# Fitting a minibinder to a YdhG-like domain

A surface made largely of loops poses an awkward chemical problem. It mixes charged side chains, exposed backbone and small hydrophobic patches, and a binder must repay the cost of stripping water from whichever polar groups it covers. Here a 65-residue helical minibinder meets such a site on a YdhG-like domain-containing protein from a Flavobacteriaceae bacterium.

Target sequence: MLTSASFDELLELTEEHLKPILMGLRQLILAQDPQACEVVRLGDRAASYGIGPKRMSEAYVYILPYTNWVNLGFYQGVKFLEHSQLLEGNGKRLRHIKIRTIAQLQDEELKRLLDIAIIERKAALKL

Starting binder: MSARERRFRRIVAEARRRLGELDPDLREFVAHRIDAYEEMSPAEIENSRFADAPLVRYFGLGDIR

The two are predicted to dock like this:
């Protein structure tokens, strides 16, 4: 797994017990979309992944470490509610999944949601 | 309530109040952070360093005590 210098800075701000989760989520996203545009915004304490660098229009997910979990956020998550009960939140578009354990990264439903999100953004941008 | 928790709660409350000042796309992203912070226990607040920093940065809240 390749870690960028900017991602390393996010890791340094991440609680030690959550670092494996953050790294594992990054690895999972890049495995699903090797062409992902990764933007680390330290001011947000988050890494964003998309077709391009713009947050809401081009990104499909973000990873955001809190104190006791990492959010895997879906910028268009409201569109995917019929596909999974994993999604939480009540925003206009954004939904998230709280990742508390490394074992959650093996969940096939999580991988399916990621694929759906990638496909949705490529379709929205006519790619 | 500790002074640290009181300050944290004040920062979160002020961010919520001023959320409408942010660009609409950023607003929803930041609202999710505010939601998460509003649900933090006192223990979680005491054990987190610099958790408030993103909100302080978004809104310029360094002067809240």
């Amino acid at each position: 797994m390749l870690t960028s210098a900017s991602f390393d800075e996010l890791l340094e701000l991440t609680e030690e017990h959550l670092k494996p989760i953050l790294m594992g989520l990054r690895q999972l996203i890049l495995a699903q979309d090797p062409q992902a545009c990764e933007v680390v915004r330290l001011g947000d304490r988050a890494a964003s992944y998309g077709i391009g660098p713009k947050r809401m229009s081009e990104a499909y997910v973000y990873i955001l470490p809190y104190t006791n979990w990492v959010n895997l956020g879906f910028y268009q998550g409201v569109k995917f509610l019929e596909h999974s009960q994993l999604l939480e939140g009540n925003g206009k578009r954004l939904r998230h999944i709280k990742i508390r354990t490394i074992a959650q990264l093996q969940d096939e439903e999580l991988k399916r949601l990621l694929d759906i999100a990638i496909i949705e953004r490529k379709a929205a941008l006519k790619l | 309530m500790s002074a640290r928790e009181r300050r944290f709660r004040r920062i979160v409350a002020e961010a919520r109040r001023r959320l409408g000042e942010l660009d609409p796309d950023l607003r929803e992203f930041v609202a999710h952070r505010i939601d998460a912070y509003e649900e933090m226990s006192p223990a979680e607040i005491e054990n987190s360093r610099f958790a408030d920093a993103p909100l302080v940065r978004y809104f310029g809240l360094g002067d809240i005590r």

All structures and outcomes below are model predictions, untested by experiment. Each mutant is made from the best design so far and compared with it.

## Binder helices 2 and 4

Together, Asp25→Glu and Glu28→Asp in helix 2 are predicted to strengthen binding. The longer Glu25 packs against target Met56, which Asp25 only grazed. Glu28 lay along the target's Gly91–Leu94 loop, hydrogen bonding to the backbone of Lys92, Arg93 and Leu94; the shorter Asp28 keeps only the Gly91 contact and the Lys92 bond. Binder Ala36 also gains contact with target Trp69. Neither mutation can be credited alone, and both are carried forward.

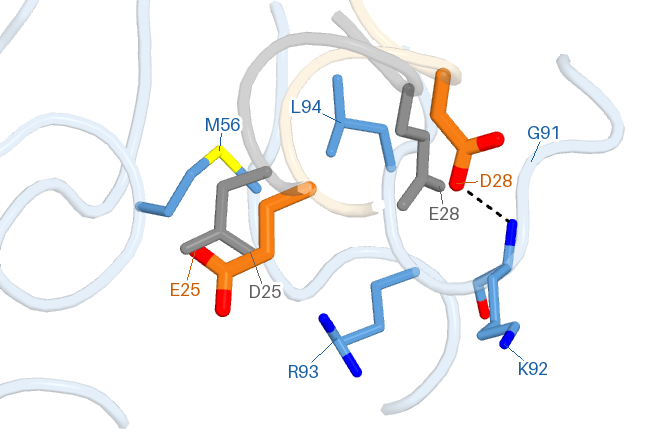
Asp25→Glu and Glu28→Asp beside target Met56 and Gly91–Leu94, with old side chains gray, new ones orange and target residues blue. Here and below, any dashes link polar atoms that lie close in one sampled model; the discussion ignores those that don't recur across predictions.

Phe29→Leu makes the modelled binder far less sticky toward the target. The phenyl ring rested against target Asp44, Tyr62, Leu64 and Leu94, and with leucine no reliable pose emerges. Leucine is also hydrophobic, so the size and flat shape of the ring probably matter.

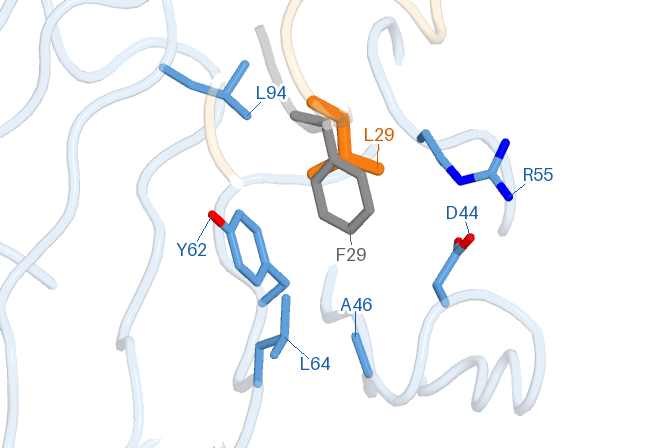
Phe29→Leu among target residues including Asp44, Tyr62, Leu64 and Leu94.

The sequence containing Arg57→Phe, in helix 4, is expected to bind much more loosely. Arg57 lay against target Gly43, and the mutant cannot be placed with confidence. A rigid, uncharged ring may be a poor substitute for a flexible cation so near target Asp44.

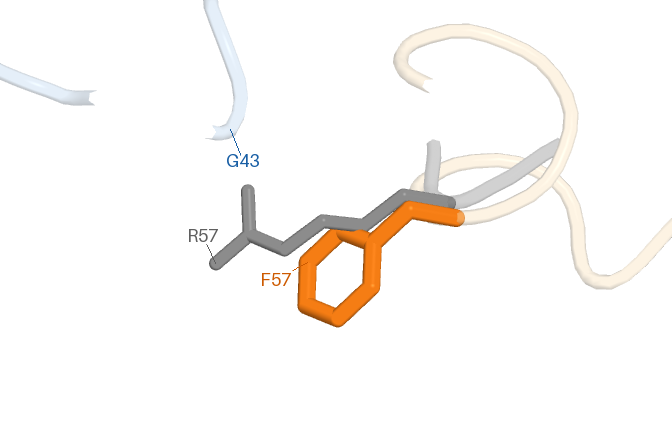
Arg57→Phe near target Gly43, with the mutant laid onto the earlier design's pose.

## The face toward target Leu94

According to the prediction, the His32→Asp mutant binds better than the best design so far. Histidine packed against target Leu94 and His96. Aspartate keeps the Leu94 contact and hydrogen bonds to target Asn71 and His96, while binder Asp28 picks up bonds to the backbone of Arg93 and Leu94. A compact acceptor seems well suited to these polar strand residues, and Asp32 is kept.

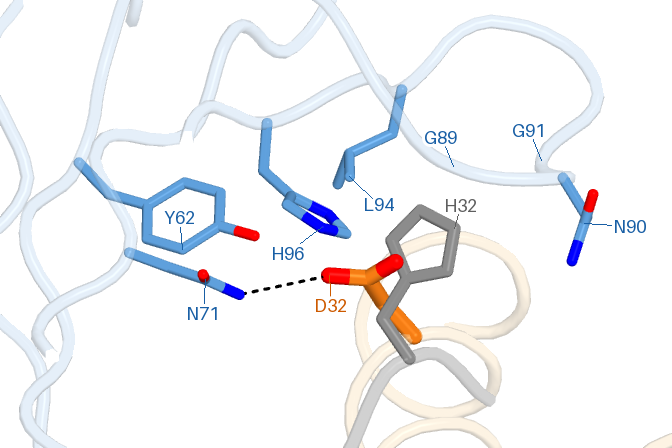
His32→Asp with target residues including Asn71, Leu94 and His96.

Asp28→Asn greatly weakens predicted binding. Aspartate bonded to the backbone of target Lys92, Arg93 and Leu94, whereas asparagine merely brushes the loop, and binder Leu26 loses contact with target Arg55. The two side chains are nearly the same size, which points to the charge: a carboxylate accepts hydrogen bonds from backbone NH groups more strongly than an amide does.

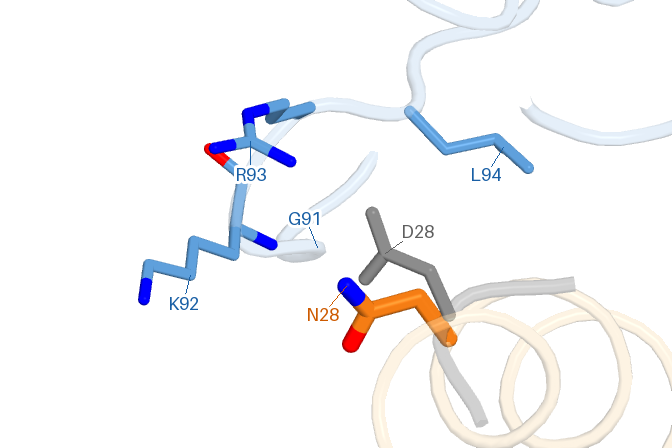
Asp28→Asn beside target Gly91, Lys92, Arg93 and Leu94.

Asp28→Glu leaves the binder about as sticky as before in the model. Glutamate makes the same backbone bonds, and packs against target Arg93 instead of Lys92. The loop apparently accommodates a carboxylate at either length. With nothing gained, Asp28 stays.

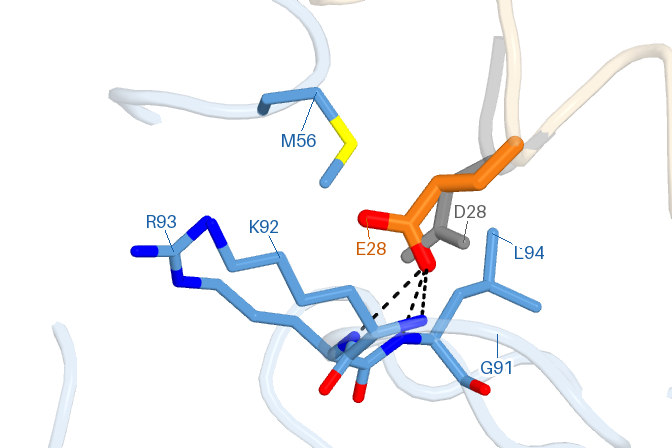
Asp28→Glu with target Met56 and Gly91–Leu94.

## Around target residues 42–45 and 64–68

The sequence containing Glu44→Val, in binder helix 3, is predicted to bind more tightly. Glutamate's hydrogen bond to target Asn68 gives way to valine packing against Thr67, and binder Ser48 gains a hydrogen bond to that threonine. An exposed hydrogen bond competes with water, so this may be a favorable trade. Val44 is carried forward.

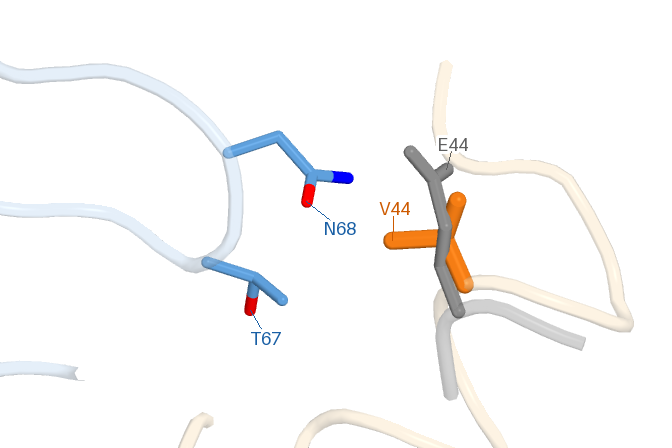
Binder Glu44→Val beside target Thr67 and Asn68.

By the model's account, the Arg33→Leu mutant binds far worse than the best design so far. Arginine packed against target Leu64 and Tyr66 and reached the backbone of Asp44 with a hydrogen bond. Leucine retains only Tyr66, and a new bond from binder Tyr58 to target Arg55 does not compensate. The position seems to need both reach and a polar tip.

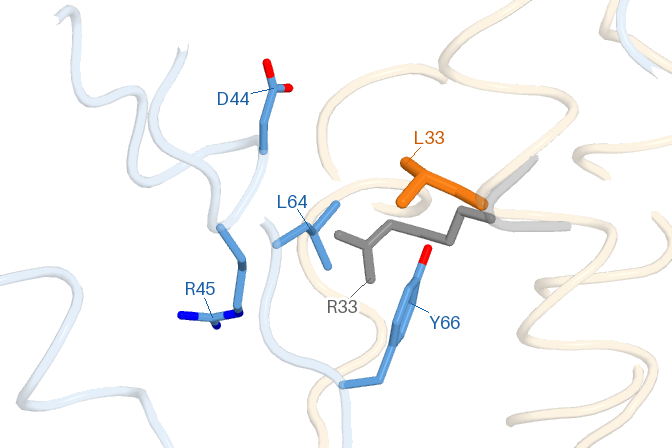
Arg33→Leu with target Asp44, Arg45, Leu64 and Tyr66.

Ala53→Lys with Pro54→Trp, in helix 4, sharply weakens computed binding. Both original residues scarcely touched the target. Lys53 finds no stable partner, while Trp54 spreads over target Leu13 and Leu42–Arg45. The added contact does not explain the loss; lysine near target Arg45 or the removal of proline could contribute, but the pair cannot be separated.

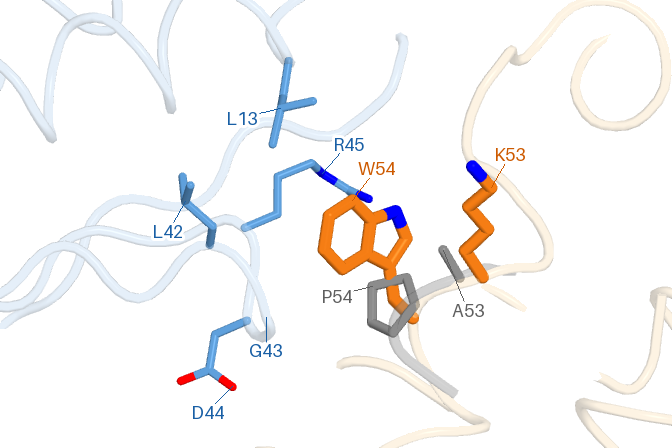
Ala53→Lys and Pro54→Trp near target Leu13 and Leu42–Arg45.

## The flanks and the target's Gly91–Leu94 loop

Glu25→Asp with Arg57→Asn renders the binder much less sticky in the prediction. Asp25 leaves target Met56 to form salt bridges with Lys92 and Arg93. Arg57, which in the best design so far touches target Gly43 and forms a salt bridge with Asp44, becomes an asparagine that only skims Thr3 and Arg55. The binder shifts, and its Asp28 loses the bond to the Arg93 backbone. Either mutation could be responsible.

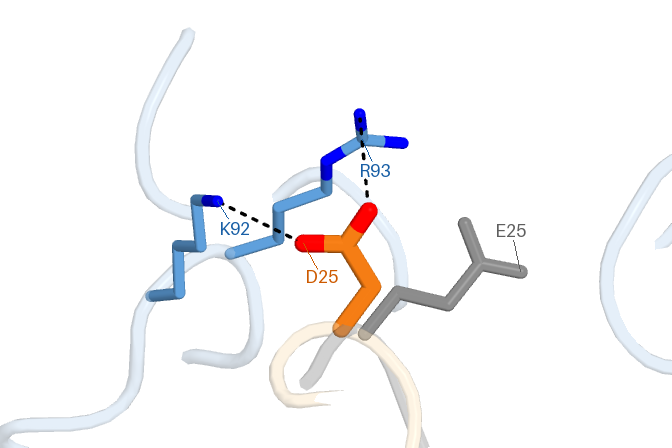
Glu25→Asp near target Lys92 and Arg93, with the old binder laid onto the new pose.

The sequence containing Asp28→Gln is expected to bind far more loosely. No dependable pose replaces the one in which aspartate held the target's loop backbone. Glutamine matches the length of the tolerated glutamate, so the missing charge is again the likely cause.

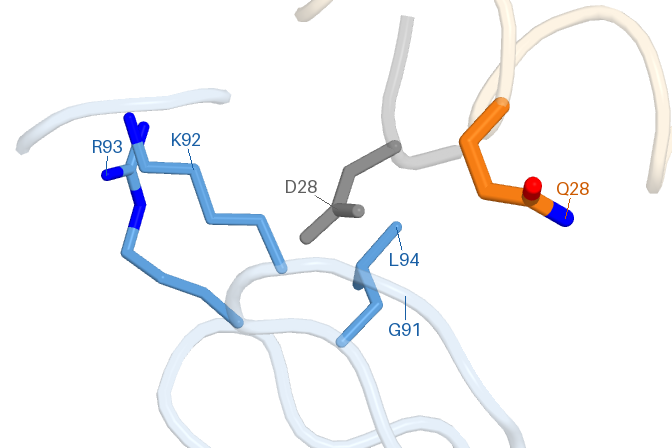
Asp28→Gln beside target Gly91–Leu94.

The mutant combining Asp35→Asn and Ser48→Tyr is predicted to bind much worse than the best design so far. Residue 35 moves from the fringe of target Asn90 onto Tyr66. Residue 48, in a binder loop, gives up its bond to target Thr67, packs against Leu13 and bonds to the Leu42 backbone. The pose changes, bringing binder Phe29 against target Arg55 and Met56 and costing Asp28 its Arg93 bond. The new contacts seem to come at the expense of established ones, though neither mutation is isolated.

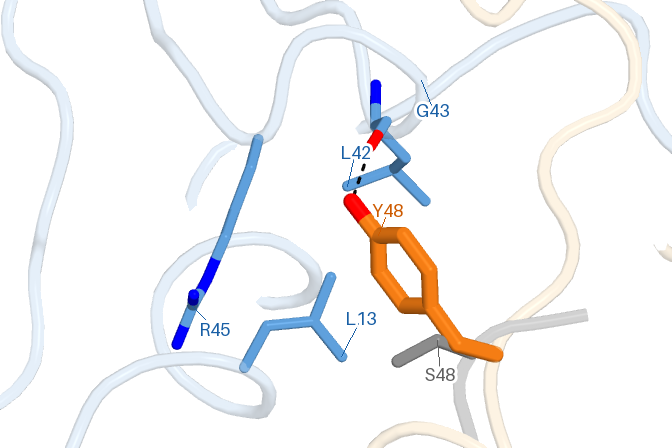
Ser48→Tyr near target Leu13, Leu42, Gly43 and Arg45, with the old binder laid onto the new pose.

Ala53→Pro weakens predicted binding. Alanine hardly reached target Arg45, and proline has no lasting contact. Binder Arg49 and Pro54 gain target Glu15 and Arg45 respectively, but Arg33 loses target Tyr66 and Ser48 loses Thr67. Proline restricts the backbone, so the effect is probably indirect.

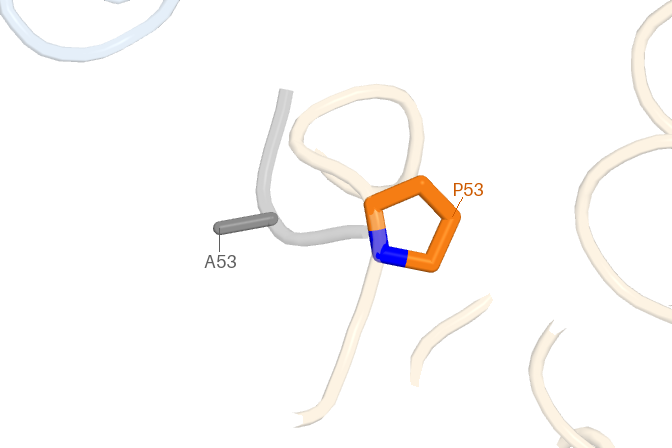
Ala53→Pro, with the old binder laid onto the new pose and no target residue close enough to draw.

Asp28→His makes the modelled binder far less sticky. Aspartate's backbone bonds give way to an uncertain pose. A bulkier, mostly neutral imidazole presumably cannot stand in for the carboxylate.

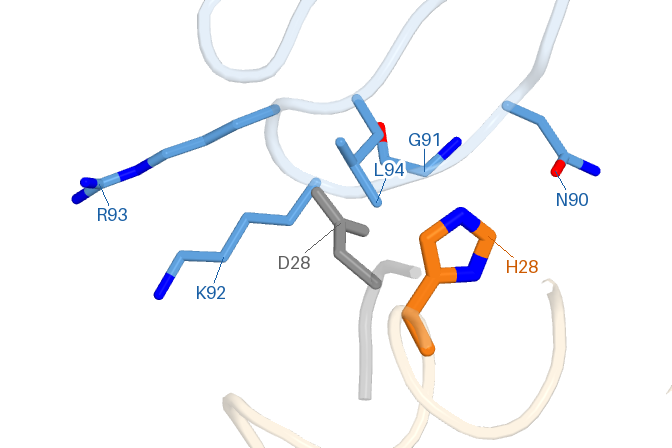
Asp28→His beside target Asn90–Leu94.

## The binder's aromatic side chains

The sequence containing Phe29→Tyr and Tyr37→Arg is computed to bind much more loosely. Phe29 sat against target Tyr62, Leu64 and Leu94, and Tyr37 against Tyr66; the mutant has no trustworthy pose. A hydroxyl may fit poorly in that hydrophobic patch, but losing the ring at 37 could matter too.

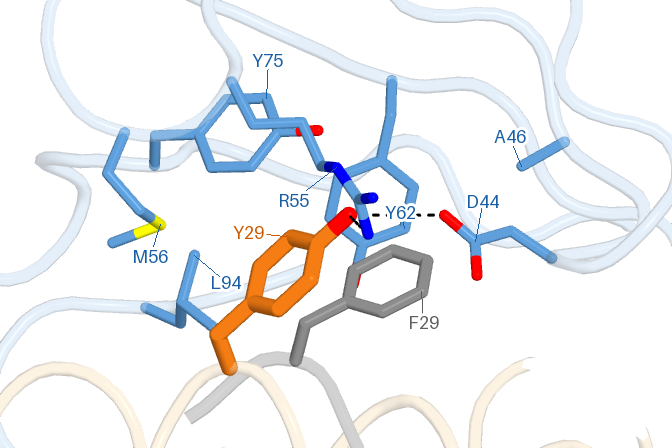
Phe29→Tyr among target residues including Asp44, Tyr62, Tyr75 and Leu94.

According to the prediction, the mutant with Phe29→Trp and Tyr58→Val binds far worse than the best design so far. It too lacks a convincing pose. The indole may crowd the space that Phe29 occupied, and valine cannot supply Tyr58's hydrogen bond to target Asp44. Their separate effects are unknown.

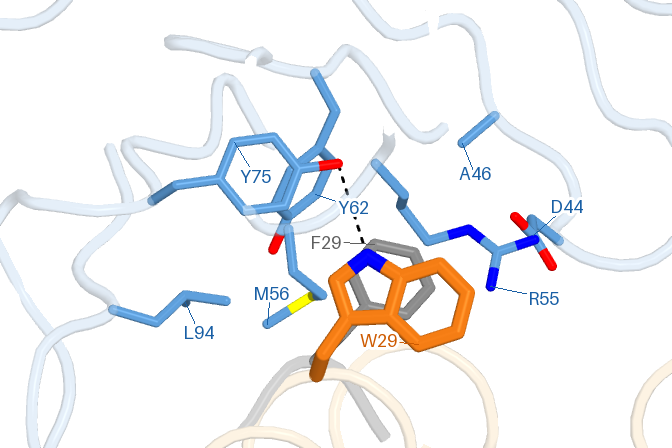
Phe29→Trp among target residues including Asp44, Tyr62, Tyr75 and Leu94.

## What the site asks of a binder

The best design overall carries Asp25→Glu, Glu28→Asp, His32→Asp and Glu44→Val. It is predicted to bind far better than the starting binder, with a confidently modelled interface.

Final binder: MSARERRFRRIVAEARRRLGELDPELRDFVADRIDAYEEMSPAVIENSRFADAPLVRYFGLGDIR

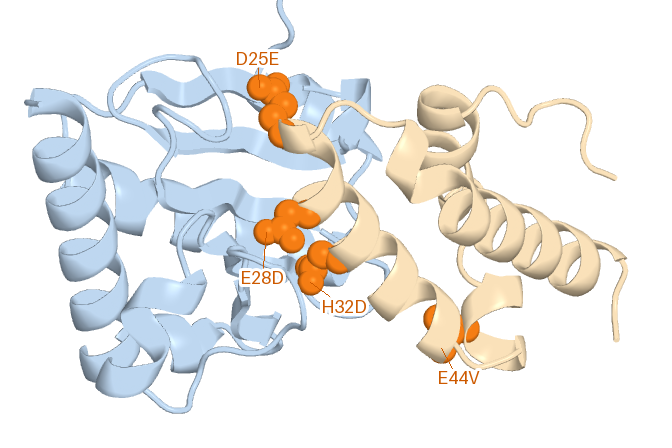
The final complex, with the target pale blue, the binder pale orange and side chains that differ from the start as orange spheres.

The predictions favor an interface carried by binder helix 2. Position 28 needs a carboxylate, aspartate or glutamate, against the backbone of target Lys92–Leu94. Phenylalanine suits position 29 beside target Tyr62, Leu64 and Leu94, aspartate suits 32 beside His96, and arginine at 33 spans Tyr66, Leu64 and the Asp44 backbone.

At the flanks, the models favor valine at binder position 44 against target Thr67, and arginine at 57 near target Gly43 and Asp44. Binder Glu25, Tyr37, Ser48 and Tyr58 also make contacts, but are changed only alongside other mutations, so their individual worth is uncertain.

The predictions argue against neutral residues at 28, leucine at 29 or 33, phenylalanine at 57 and proline at 53. They also counsel caution with larger rings at 29 and with bulky additions at 48 or 54, where extra contact with the target comes with weaker predicted binding.